# Shaping a minibinder to the strands of archease

The target was a bacterial archease, with this sequence: MNTDDQGFREIEHTADWSIEVWAPDMVGLLKEAAAGMYALSQTEIDDNFEVSRDFTLKIDDKESLVVDFLSELLYLGEMEQLAFNEFNLSLNNSLLIVTLRGGKITSQSKEIKAVTYHDLNIQTRDSLLWTNIVFDV

The starting design was a helical minibinder of 85 residues: NIPEEARRELVAVMKELRGLLFELFAESEADPDVTDDELDALAEMLYYVQQIIENADSAEKVVEYYAQFLEYRGEYERAVAERLQ

Here is the predicted structure of the unmutated complex.
């Protein structure tokens, strides 16, 4: 899903699963990374039973925050069969406060095993944050 | 180390507290009169409650994280009092 100031793009030509993401700030970048991860795995949800999950993450650096956030989403998918399409993210005092809304996973074409640090380097390009994200499948 | 029954009771109580604190955080974030100091203290309280839940099998870590929680609860109360005069 792409707009002028934020979006993601799947990288199709490799055996590795990856996306490119961009946004004007870290909150936007995390949201696009989550949406891109779900798009890459073709995750669909039944949100008739709206489900909410909440957690906090310590921020050490921007790249580790991306990995920790996406890893928590993968954990919730594995352990509770949940995925999310609404993200309320707040940055306070080196903490990310996360509230997620979503539902039960109804289909997934491929399983992502982990988020990797490979090629993960958040840069500023034209006043937007930008990075690749590579997944282990 | 903590007996399993006590660990389960601790986790249940901490999860209830976490839910209440997330509700308070959401209400506070939406209130334009609430200060950044209040929100920052609430965020720290949430973090340490989560750490207790995740480390409930270690009495040493539980004691350590609970002390941090109480410190930030004090900061929160002070920030609220300062806003209200």
């Amino acid at each position: 899903m792409n707009t002028d100031d934020q979006g993601f793009r799947e990288i199709e030509h490799t055996a590795d699963w990856s996306i490119e993401v961009w946004a004007p700030d870290m909150v936007g970048l995390l949201k696009e990374a989550a949406a891109g991860m779900y798009a890459l795995s073709q995750t669909e949800i039944d949100d008739n039973f709206e489900v909410s999950r909440d957690f906090t993450l310590k921020i050490d650096d921007k790249e580790s925050l991306v990995v920790d956030f996406l890893s928590e989403l993968l954990y919730l998918g594995e352990m509770e069969q949940l995925a999310f399409n609404e993200f309320n993210l707040s940055l306070n005092n080196s903490l990310l406060i996360v509230t997620l809304r979503g539902g039960k996973i109804t289909s997934q074409s491929k399983e992502i095993k982990a988020v990797t640090y490979h090629d993960l380097n958040i840069q500023t390009r034209d006043s937007l944050l930008w990075t690749n994200i590579v997944f282990d499948v | 180390n903590i007996p399993e029954e006590a660990r389960r009771e601790l986790v249940a109580v901490m999860k209830e507290l976490r839910g209440l604190l997330f509700e308070l955080f959401a209400e506070s974030e939406a209130d334009p009169d609430v200060t950044d100091d209040e929100l920052d203290a609430l965020a720290e309280m949430l973090y340490y409650v989560q750490q207790i839940i995740e480390n409930a099998d270690s009495a040493e870590k539980v004691v350590e994280y609970y002390a941090q929680f109480l410190e930030y609860r004090g900061e929160y109360e002070r920030a609220v009092a300062e806003r209200l005069q």

The site lay mostly along the target's strands. It offered the hydrophobic side chains of Phe55, Leu95 and Ile97, together with polar and charged groups from Asp54, Thr56, Lys58, Ser90, Asn92 and the loop residue Asn93.

From the binder's first helix, Phe22 rested against target Asp54, Phe55 and Ile97, Phe25 covered target Ser90, Asn92 and Ile97, and Glu29 hydrogen-bonded to target Ser90. The second helix contributed Asp40, Ala43, Glu44, Tyr47 and Gln50.

Each trial mutated the best design so far, called the reference, and was compared with it. All structures and outcomes here were computed predictions, with nothing measured at the bench.

## Beside the target's asparagines

In trial 1, changing the binder's aspartate 40 to asparagine seemed to enhance predicted affinity. Asp40 had hydrogen-bonded to target Asn92 and leaned against Asn93. Asn40 kept those contacts and added a hydrogen bond to target Asn93, while binder Ala43 gained contact with target Asn92. An amide can donate hydrogen bonds as well as accept them, which may have suited these neighbors better than a carboxylate did. This design became the reference.

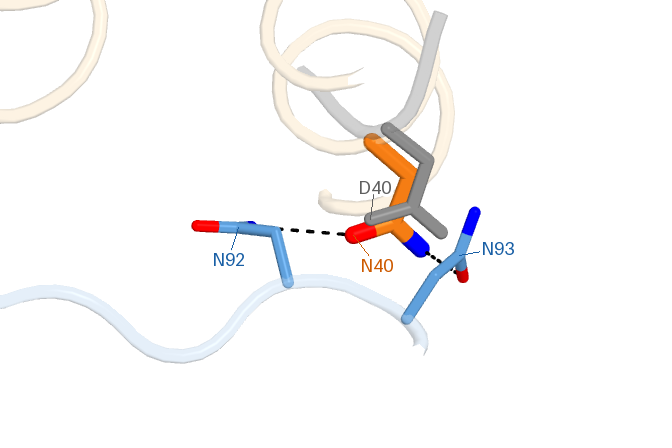
Aspartate 40 to asparagine, with the old side chain in gray, the new one in orange, and target Asn92 and Asn93 in blue. In every panel, a dashed line is a polar contact in that particular model; the text counts only contacts that most of the models share.

## The aromatic side chains over the strands

Trial 2 changed phenylalanine 22 to valine and tyrosine 47 to phenylalanine, and predicted binding afterward was far weaker. In the reference, Phe22 lay against target Asp54, Phe55 and Ile97, and Tyr47 against target Lys58 and Leu95. The variant could not be placed reliably, so it had no new contacts to read. Valine has much less reach than phenylalanine, but the missing hydroxyl at position 47 could also have contributed.

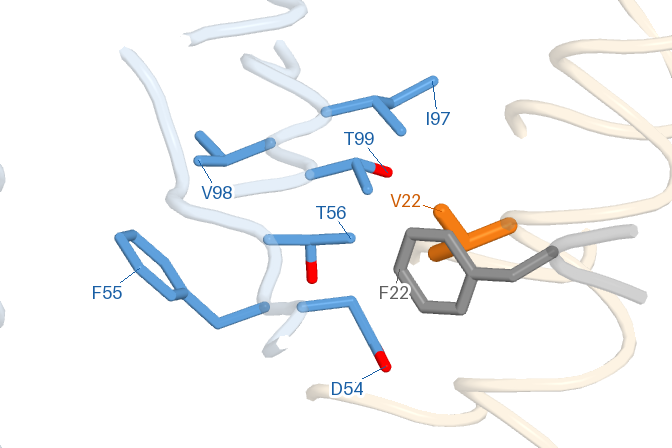
Phenylalanine 22 to valine, shown with target Asp54, Phe55 and Ile97.

For the binder carrying phenylalanine 22 to lysine and phenylalanine 25 to histidine, in trial 3, modelled association was strongly disfavored relative to the reference. Both original rings had touched target Ile97, and no dependable arrangement emerged without them. A charged chain and a smaller, polar ring were probably poor cover for that hydrophobic surface.

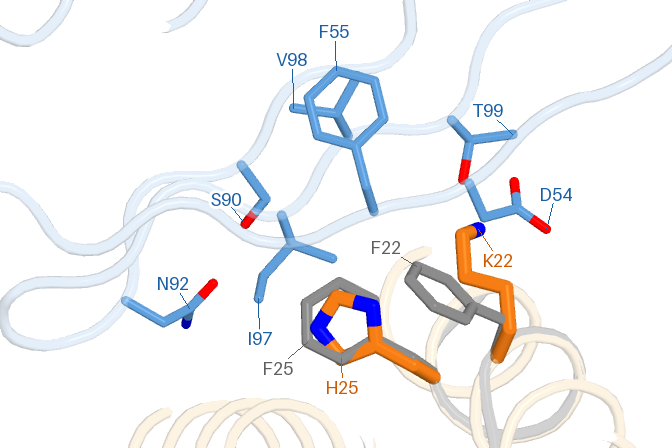
Phenylalanine 22 to lysine and phenylalanine 25 to histidine, overlaid on the reference pose near target Phe55, Ser90, Asn92 and Ile97.

In trial 4, phenylalanine 22 to methionine with tyrosine 47 to tryptophan greatly weakened computed binding. The binder's position became uncertain. Methionine is hydrophobic, but its flexible chain lacks the flat face that Phe22 had presented to target Phe55 and Ile97. That was one plausible cause, although the trial could not separate it from the larger ring at position 47.

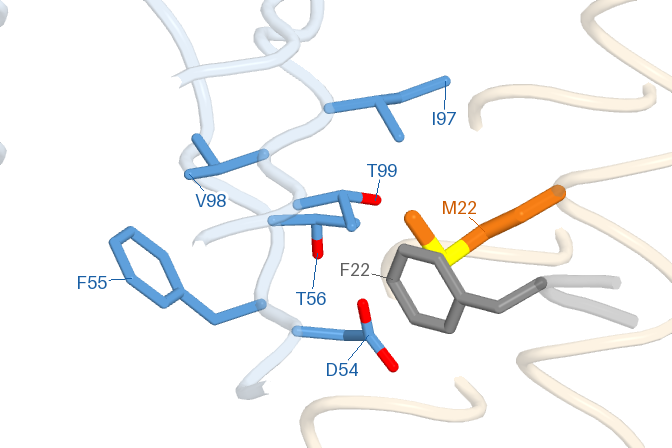
Phenylalanine 22 to methionine beside target Asp54, Phe55 and Ile97.

Trial 5 paired asparagine 40 to tyrosine with tyrosine 47 to serine and, compared with the reference, was predicted to reduce affinity sharply. No trustworthy complex was found. The first mutation removed the amide that had bonded to target Asn92 and Asn93, and the second left little side chain to reach target Lys58 and Leu95. Either loss might have been costly.

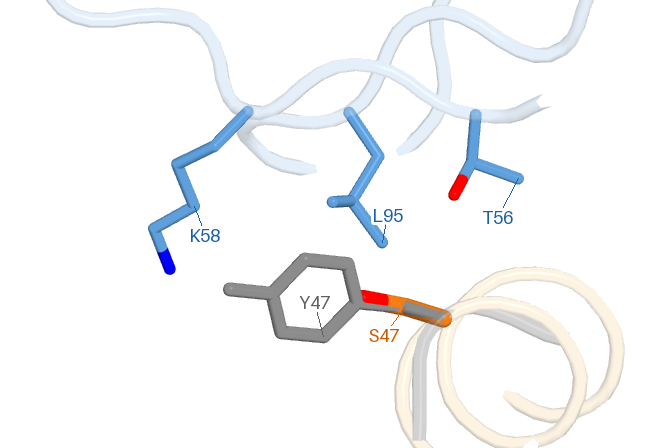
Tyrosine 47 to serine, superimposed on the reference pose with target Thr56, Lys58 and Leu95.

Next came trial 6, phenylalanine 22 to serine and alanine 43 to serine. It badly hurt predicted binding and left the docking unresolved. Phe22 and Ala43 had approached target Ile97 from different helices, so the pair probably stripped away nonpolar cover while offering hydroxyls to a side chain that cannot hydrogen-bond.

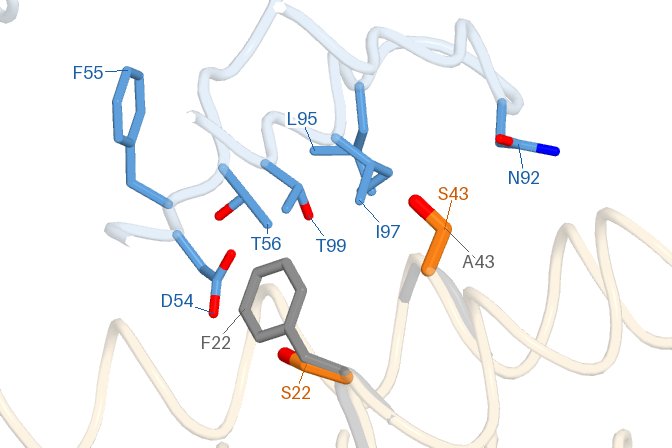
Phenylalanine 22 to serine and alanine 43 to serine, laid over the reference pose near target Phe55, Asn92 and Ile97.

In trial 7, phenylalanine 22 to isoleucine with tyrosine 47 to tryptophan seemed to diminish modelled affinity greatly. Again, the complex was too uncertain to inspect. Isoleucine branches close to the backbone and may not have spanned target Asp54, Phe55 and Ile97 as the ring had. As in trial 4, the tryptophan's own effect could not be read.

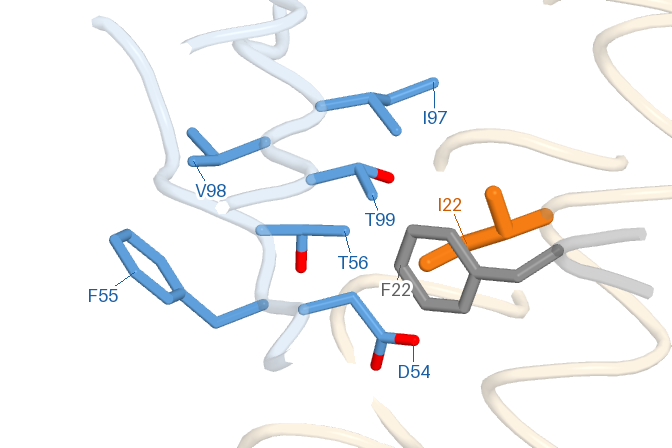
Phenylalanine 22 to isoleucine, with target Asp54, Phe55 and Ile97 nearby.

## Along the second helix

Trial 8 changed leucine 46 to serine and tyrosine 47 to phenylalanine, after which computed binding was weaker. Leu46 had grazed target Thr56 and Ile97, whereas Ser46 only brushed Thr56. Phe47 kept the contacts with target Lys58 and Leu95 and also reached Thr56.

Elsewhere, binder Gln50 gained contact with target Phe55 but lost a hydrogen bond to Thr56. Binder Glu44 lost its bond to target Asn93, and binder Ala43 parted from target Asn92. These losses along the helix may have outweighed the new packing, though neither mutation could be singled out.

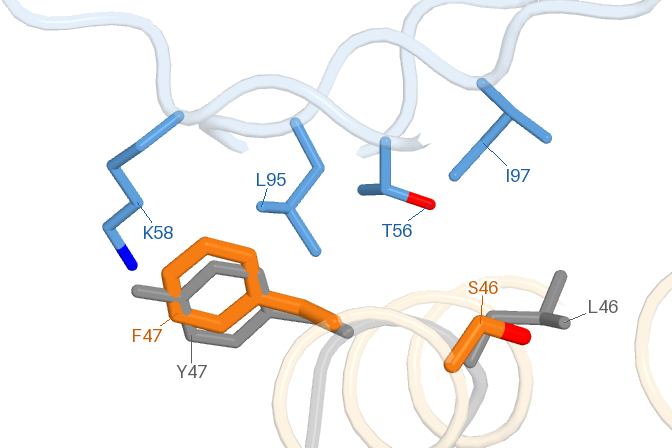
Leucine 46 to serine and tyrosine 47 to phenylalanine, with target Thr56, Lys58, Leu95 and Ile97.

For the binder carrying glutamate 54 to arginine, in trial 9, predicted association was heavily disfavored relative to the reference. Binder Glu54 had made no lasting contact with the target, while Arg54 formed a salt bridge with target Glu72. Binder Asn40 also gained a hydrogen bond to the backbone of target Asn93, and binder Ala43 lost touch with target Asn92. These contacts did not explain so large a drop, and an attractive new salt bridge proved a poor guide to the whole design.

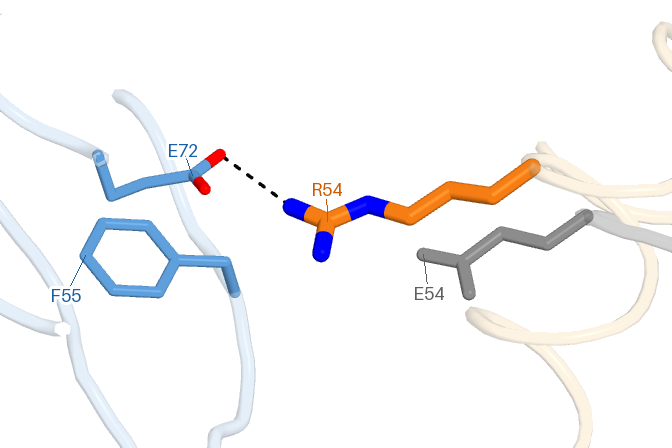
The binder's glutamate 54 to arginine, shown with target Phe55 and Glu72.

In trial 10, asparagine 40 to glutamine with tyrosine 47 to isoleucine severely weakened modelled binding. The binder had no well-defined placement. Glutamine retains the amide but carries it farther out, possibly beyond a good fit with target Asn92 and Asn93. Isoleucine, meanwhile, lacks the broad ring that had rested on target Lys58 and Leu95.

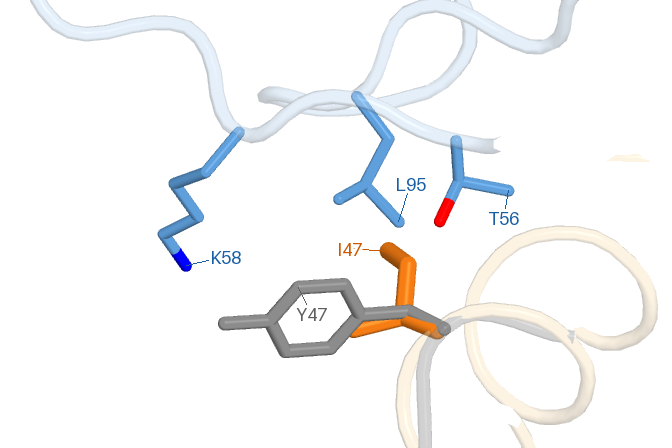
Tyrosine 47 to isoleucine, overlaid on the reference pose beside target Thr56, Lys58 and Leu95.

## Opposite the target's Ser90

Trial 11 combined valine 13 to glutamate with glutamate 29 to lysine and, compared with the reference, was predicted to enhance affinity. Position 13, in the first helix, had no persistent target contact before or after. Lys29 hydrogen-bonded to target Ser90, as Glu29 had, and also settled against it.

Lysine's long chain can supply packing while its tip donates a hydrogen bond, which may have helped. An indirect contribution from Glu13 remained possible, and both mutations joined Asn40 in the new reference.

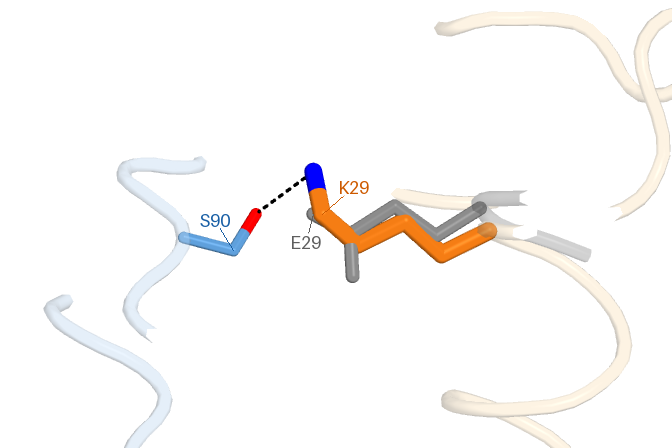
Glutamate 29 to lysine next to target Ser90.

## The hydrophobic patch and its polar borders

Trial 12 brought alanine 43 to isoleucine and tyrosine 47 to glutamate. It hurt predicted binding severely, and no credible bound structure emerged. Ala43 had fitted against target Asn92 and Ile97, where a branched side chain might have been crowded. Glutamate could in principle pair with target Lys58, but it gave up the ring that had also covered target Leu95.

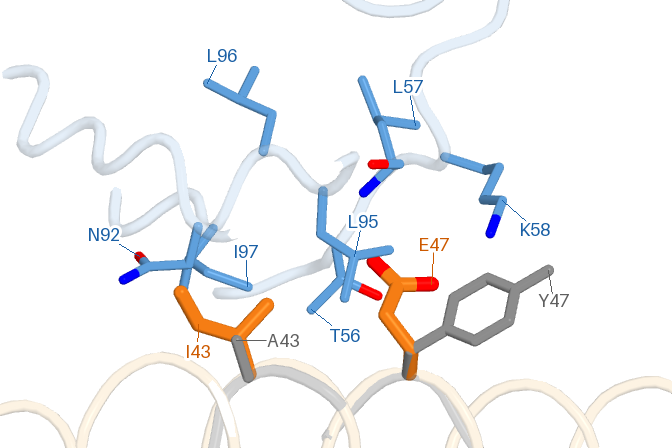
Alanine 43 to isoleucine and tyrosine 47 to glutamate, superimposed on the reference pose with target Lys58, Asn92, Leu95 and Ile97.

In trial 13, phenylalanine 25 to methionine with glutamine 50 to histidine seemed to diminish computed affinity sharply. The variant's contacts could not be established. Phe25 had spread over target Ser90, Asn92 and Ile97, while Gln50 had hydrogen-bonded to both the backbone and side chain of target Thr56. Methionine may have lacked the shape for the first job, or histidine the geometry for the second.

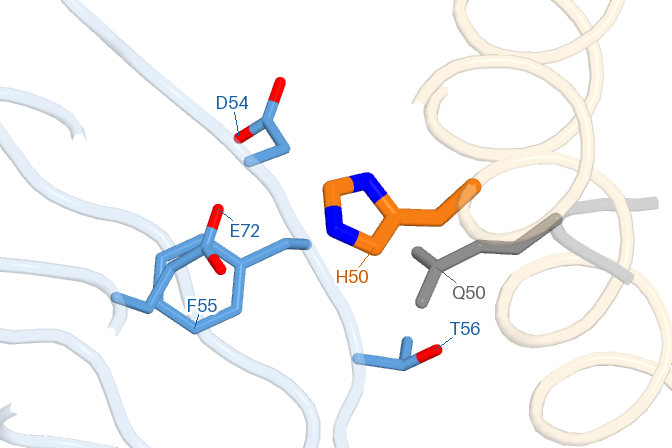
Glutamine 50 to histidine among target Asp54, Phe55, Thr56 and Glu72.

Trial 14 changed asparagine 40 to leucine and glutamate 44 to tryptophan, and modelled binding afterward was much weaker. In this reference, Asn40 hydrogen-bonded to target Asn92 and touched Asn93, but Leu40 merely skimmed Asn92. Trp44 lay against target Ser94 and Leu95, where Glu44 had touched Leu95 and bonded to Asn93. Binder Phe25 and Ala43 also lost contact with target Asn92. Hydrophobic bulk was apparently a poor substitute for polar partners beside the target's asparagines.

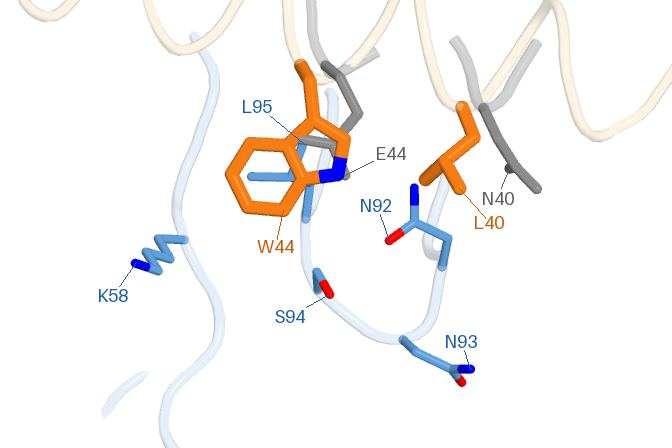
Asparagine 40 to leucine and glutamate 44 to tryptophan, with target Asn92, Asn93, Ser94 and Leu95.

## The rings of the first helix

For the binder carrying only phenylalanine 22 to valine, in trial 15, computed association was strongly disfavored relative to the reference. It could not be docked with any certainty. This time the effect belonged to one position, suggesting that a short hydrophobic side chain could not replace the ring across target Asp54, Phe55 and Ile97. The same mutation may have been enough to account for trial 2.

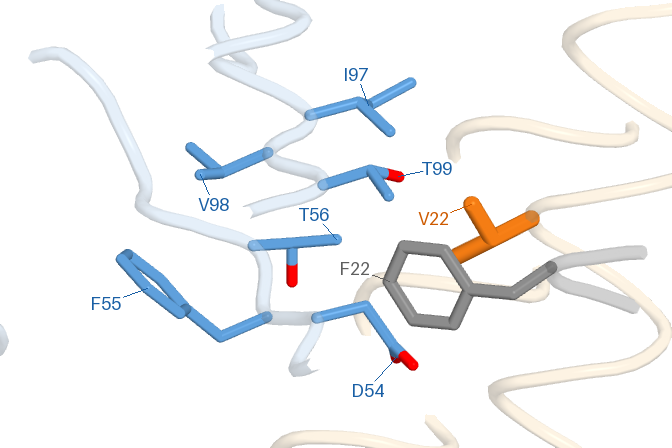
Phenylalanine 22 to valine near target Asp54, Phe55, Thr56 and Ile97.

In trial 16, phenylalanine 25 to leucine greatly weakened predicted binding. No reliable placement survived this single mutation either. Leucine kept the position hydrophobic, so the likely loss was the broad, flat surface that Phe25 had laid over target Ser90, Asn92 and Ile97.

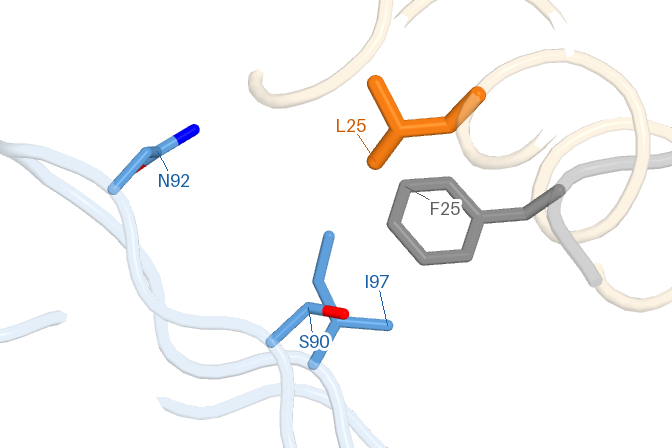
Phenylalanine 25 to leucine, shown with target Ser90, Asn92 and Ile97.

## The target strand from Asp54 to Lys58

Trial 17 paired leucine 39 to phenylalanine with glutamine 50 to threonine and, against the reference, was predicted to reduce affinity steeply. The bound arrangement was left in doubt. Leu39 had made only glancing contact with target Asn92, and a ring there may have been hard to accommodate. Threonine may also have been too short to reproduce the bonds from Gln50 to target Thr56.

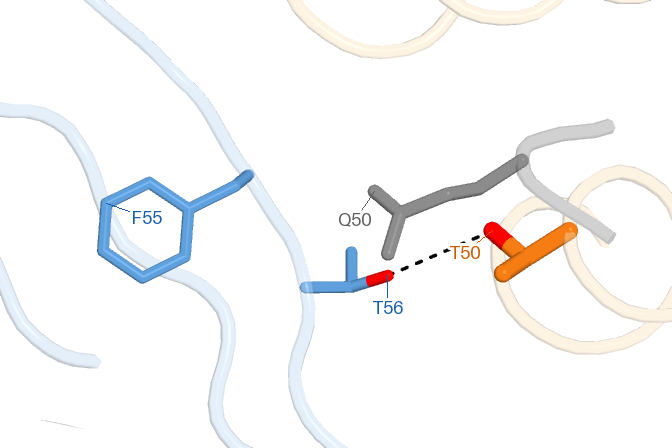
Glutamine 50 to threonine beside target Phe55 and Thr56.

Then came trial 18, phenylalanine 22 to isoleucine and tyrosine 47 to leucine. It hurt modelled binding badly. Ile22 still touched target Asp54 and Ile97 but no longer reached Phe55, while Leu47 retained the contacts with target Lys58 and Leu95.

Binder Arg18 now met target Phe55 and bonded to the backbone of Asp54, and binder Gln50 settled against target Thr56. However, binder Phe25, Asn40 and Ala43 lost their packing against target Ser90, Asn93 and Ile97, respectively. Replacing both rings may have shifted the binder toward one strand at the expense of the rest of the site.

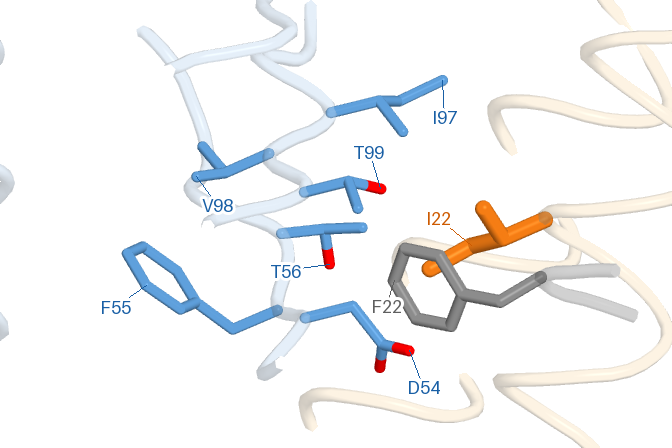
Phenylalanine 22 to isoleucine, shown with target Asp54, Phe55 and Ile97.

In trial 19, tyrosine 47 to tryptophan with glutamate 82 to arginine seemed to enhance predicted affinity. Trp47 kept tyrosine's contacts with target Lys58 and Leu95 and extended to Thr56 and Leu57. Binder Gln50 also gained packing against target Thr56. Position 82, in the third helix, had no stable target contact in either form.

The wider ring's coverage of the strand was the likelier explanation, although an indirect effect of Arg82 could not be excluded. The result also suggested that the losses in trials 4 and 7 had come from replacing Phe22. Both mutations were kept.

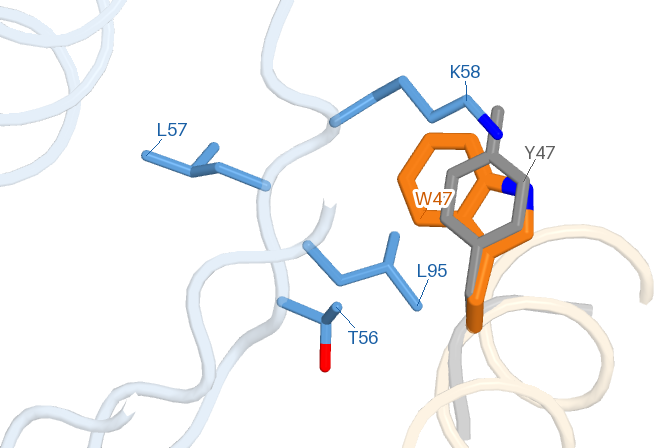
Tyrosine 47 to tryptophan with target Thr56, Leu57, Lys58 and Leu95.

## The whole interface

The design from trial 19 was the best overall, with this sequence: NIPEEARRELVAEMKELRGLLFELFAESKADPDVTDDELNALAEMLWYVQQIIENADSAEKVVEYYAQFLEYRGEYERAVARRLQ

It carried valine 13 to glutamate, glutamate 29 to lysine, aspartate 40 to asparagine, tyrosine 47 to tryptophan and glutamate 82 to arginine. Its predicted binding was far better than that of the starting design, and its interface was modelled with confidence.

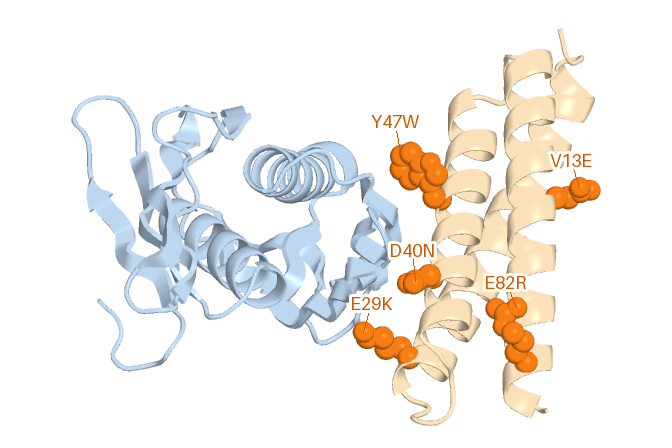
The final complex, with the target in pale blue, the binder in pale orange and the side chains that differ from the start as orange spheres.

Against this target, the predictions favored broad aromatic side chains lying across the strands. The clearest cases were binder Phe22, over target Phe55 and Ile97, and binder Phe25, over target Ser90, Asn92 and Ile97, since a smaller hydrophobic residue at either position alone was very costly. At position 47, the favored design had tryptophan spanning target Thr56 to Lys58 and touching Leu95. Binder Ala43 and Leu46 completed the packing around target Ile97.

Around that center, the predictions favored hydrogen-bonding partners: binder Asn40 for target Asn92 and Asn93, binder Glu44 for target Asn93, binder Gln50 for target Thr56, and binder Lys29 for target Ser90. Of these, only Asn40 was tested alone, so the others were less certain preferences.

The predictions argued against giving up either phenylalanine and, more tentatively, against a nonaromatic residue at 47, extra bulk at 43 or hydrophobic replacements at 40 and 44. They also disfavored arginine at binder position 54, despite its salt bridge. The designs they favored added contacts while keeping the aromatic center and its polar border in place.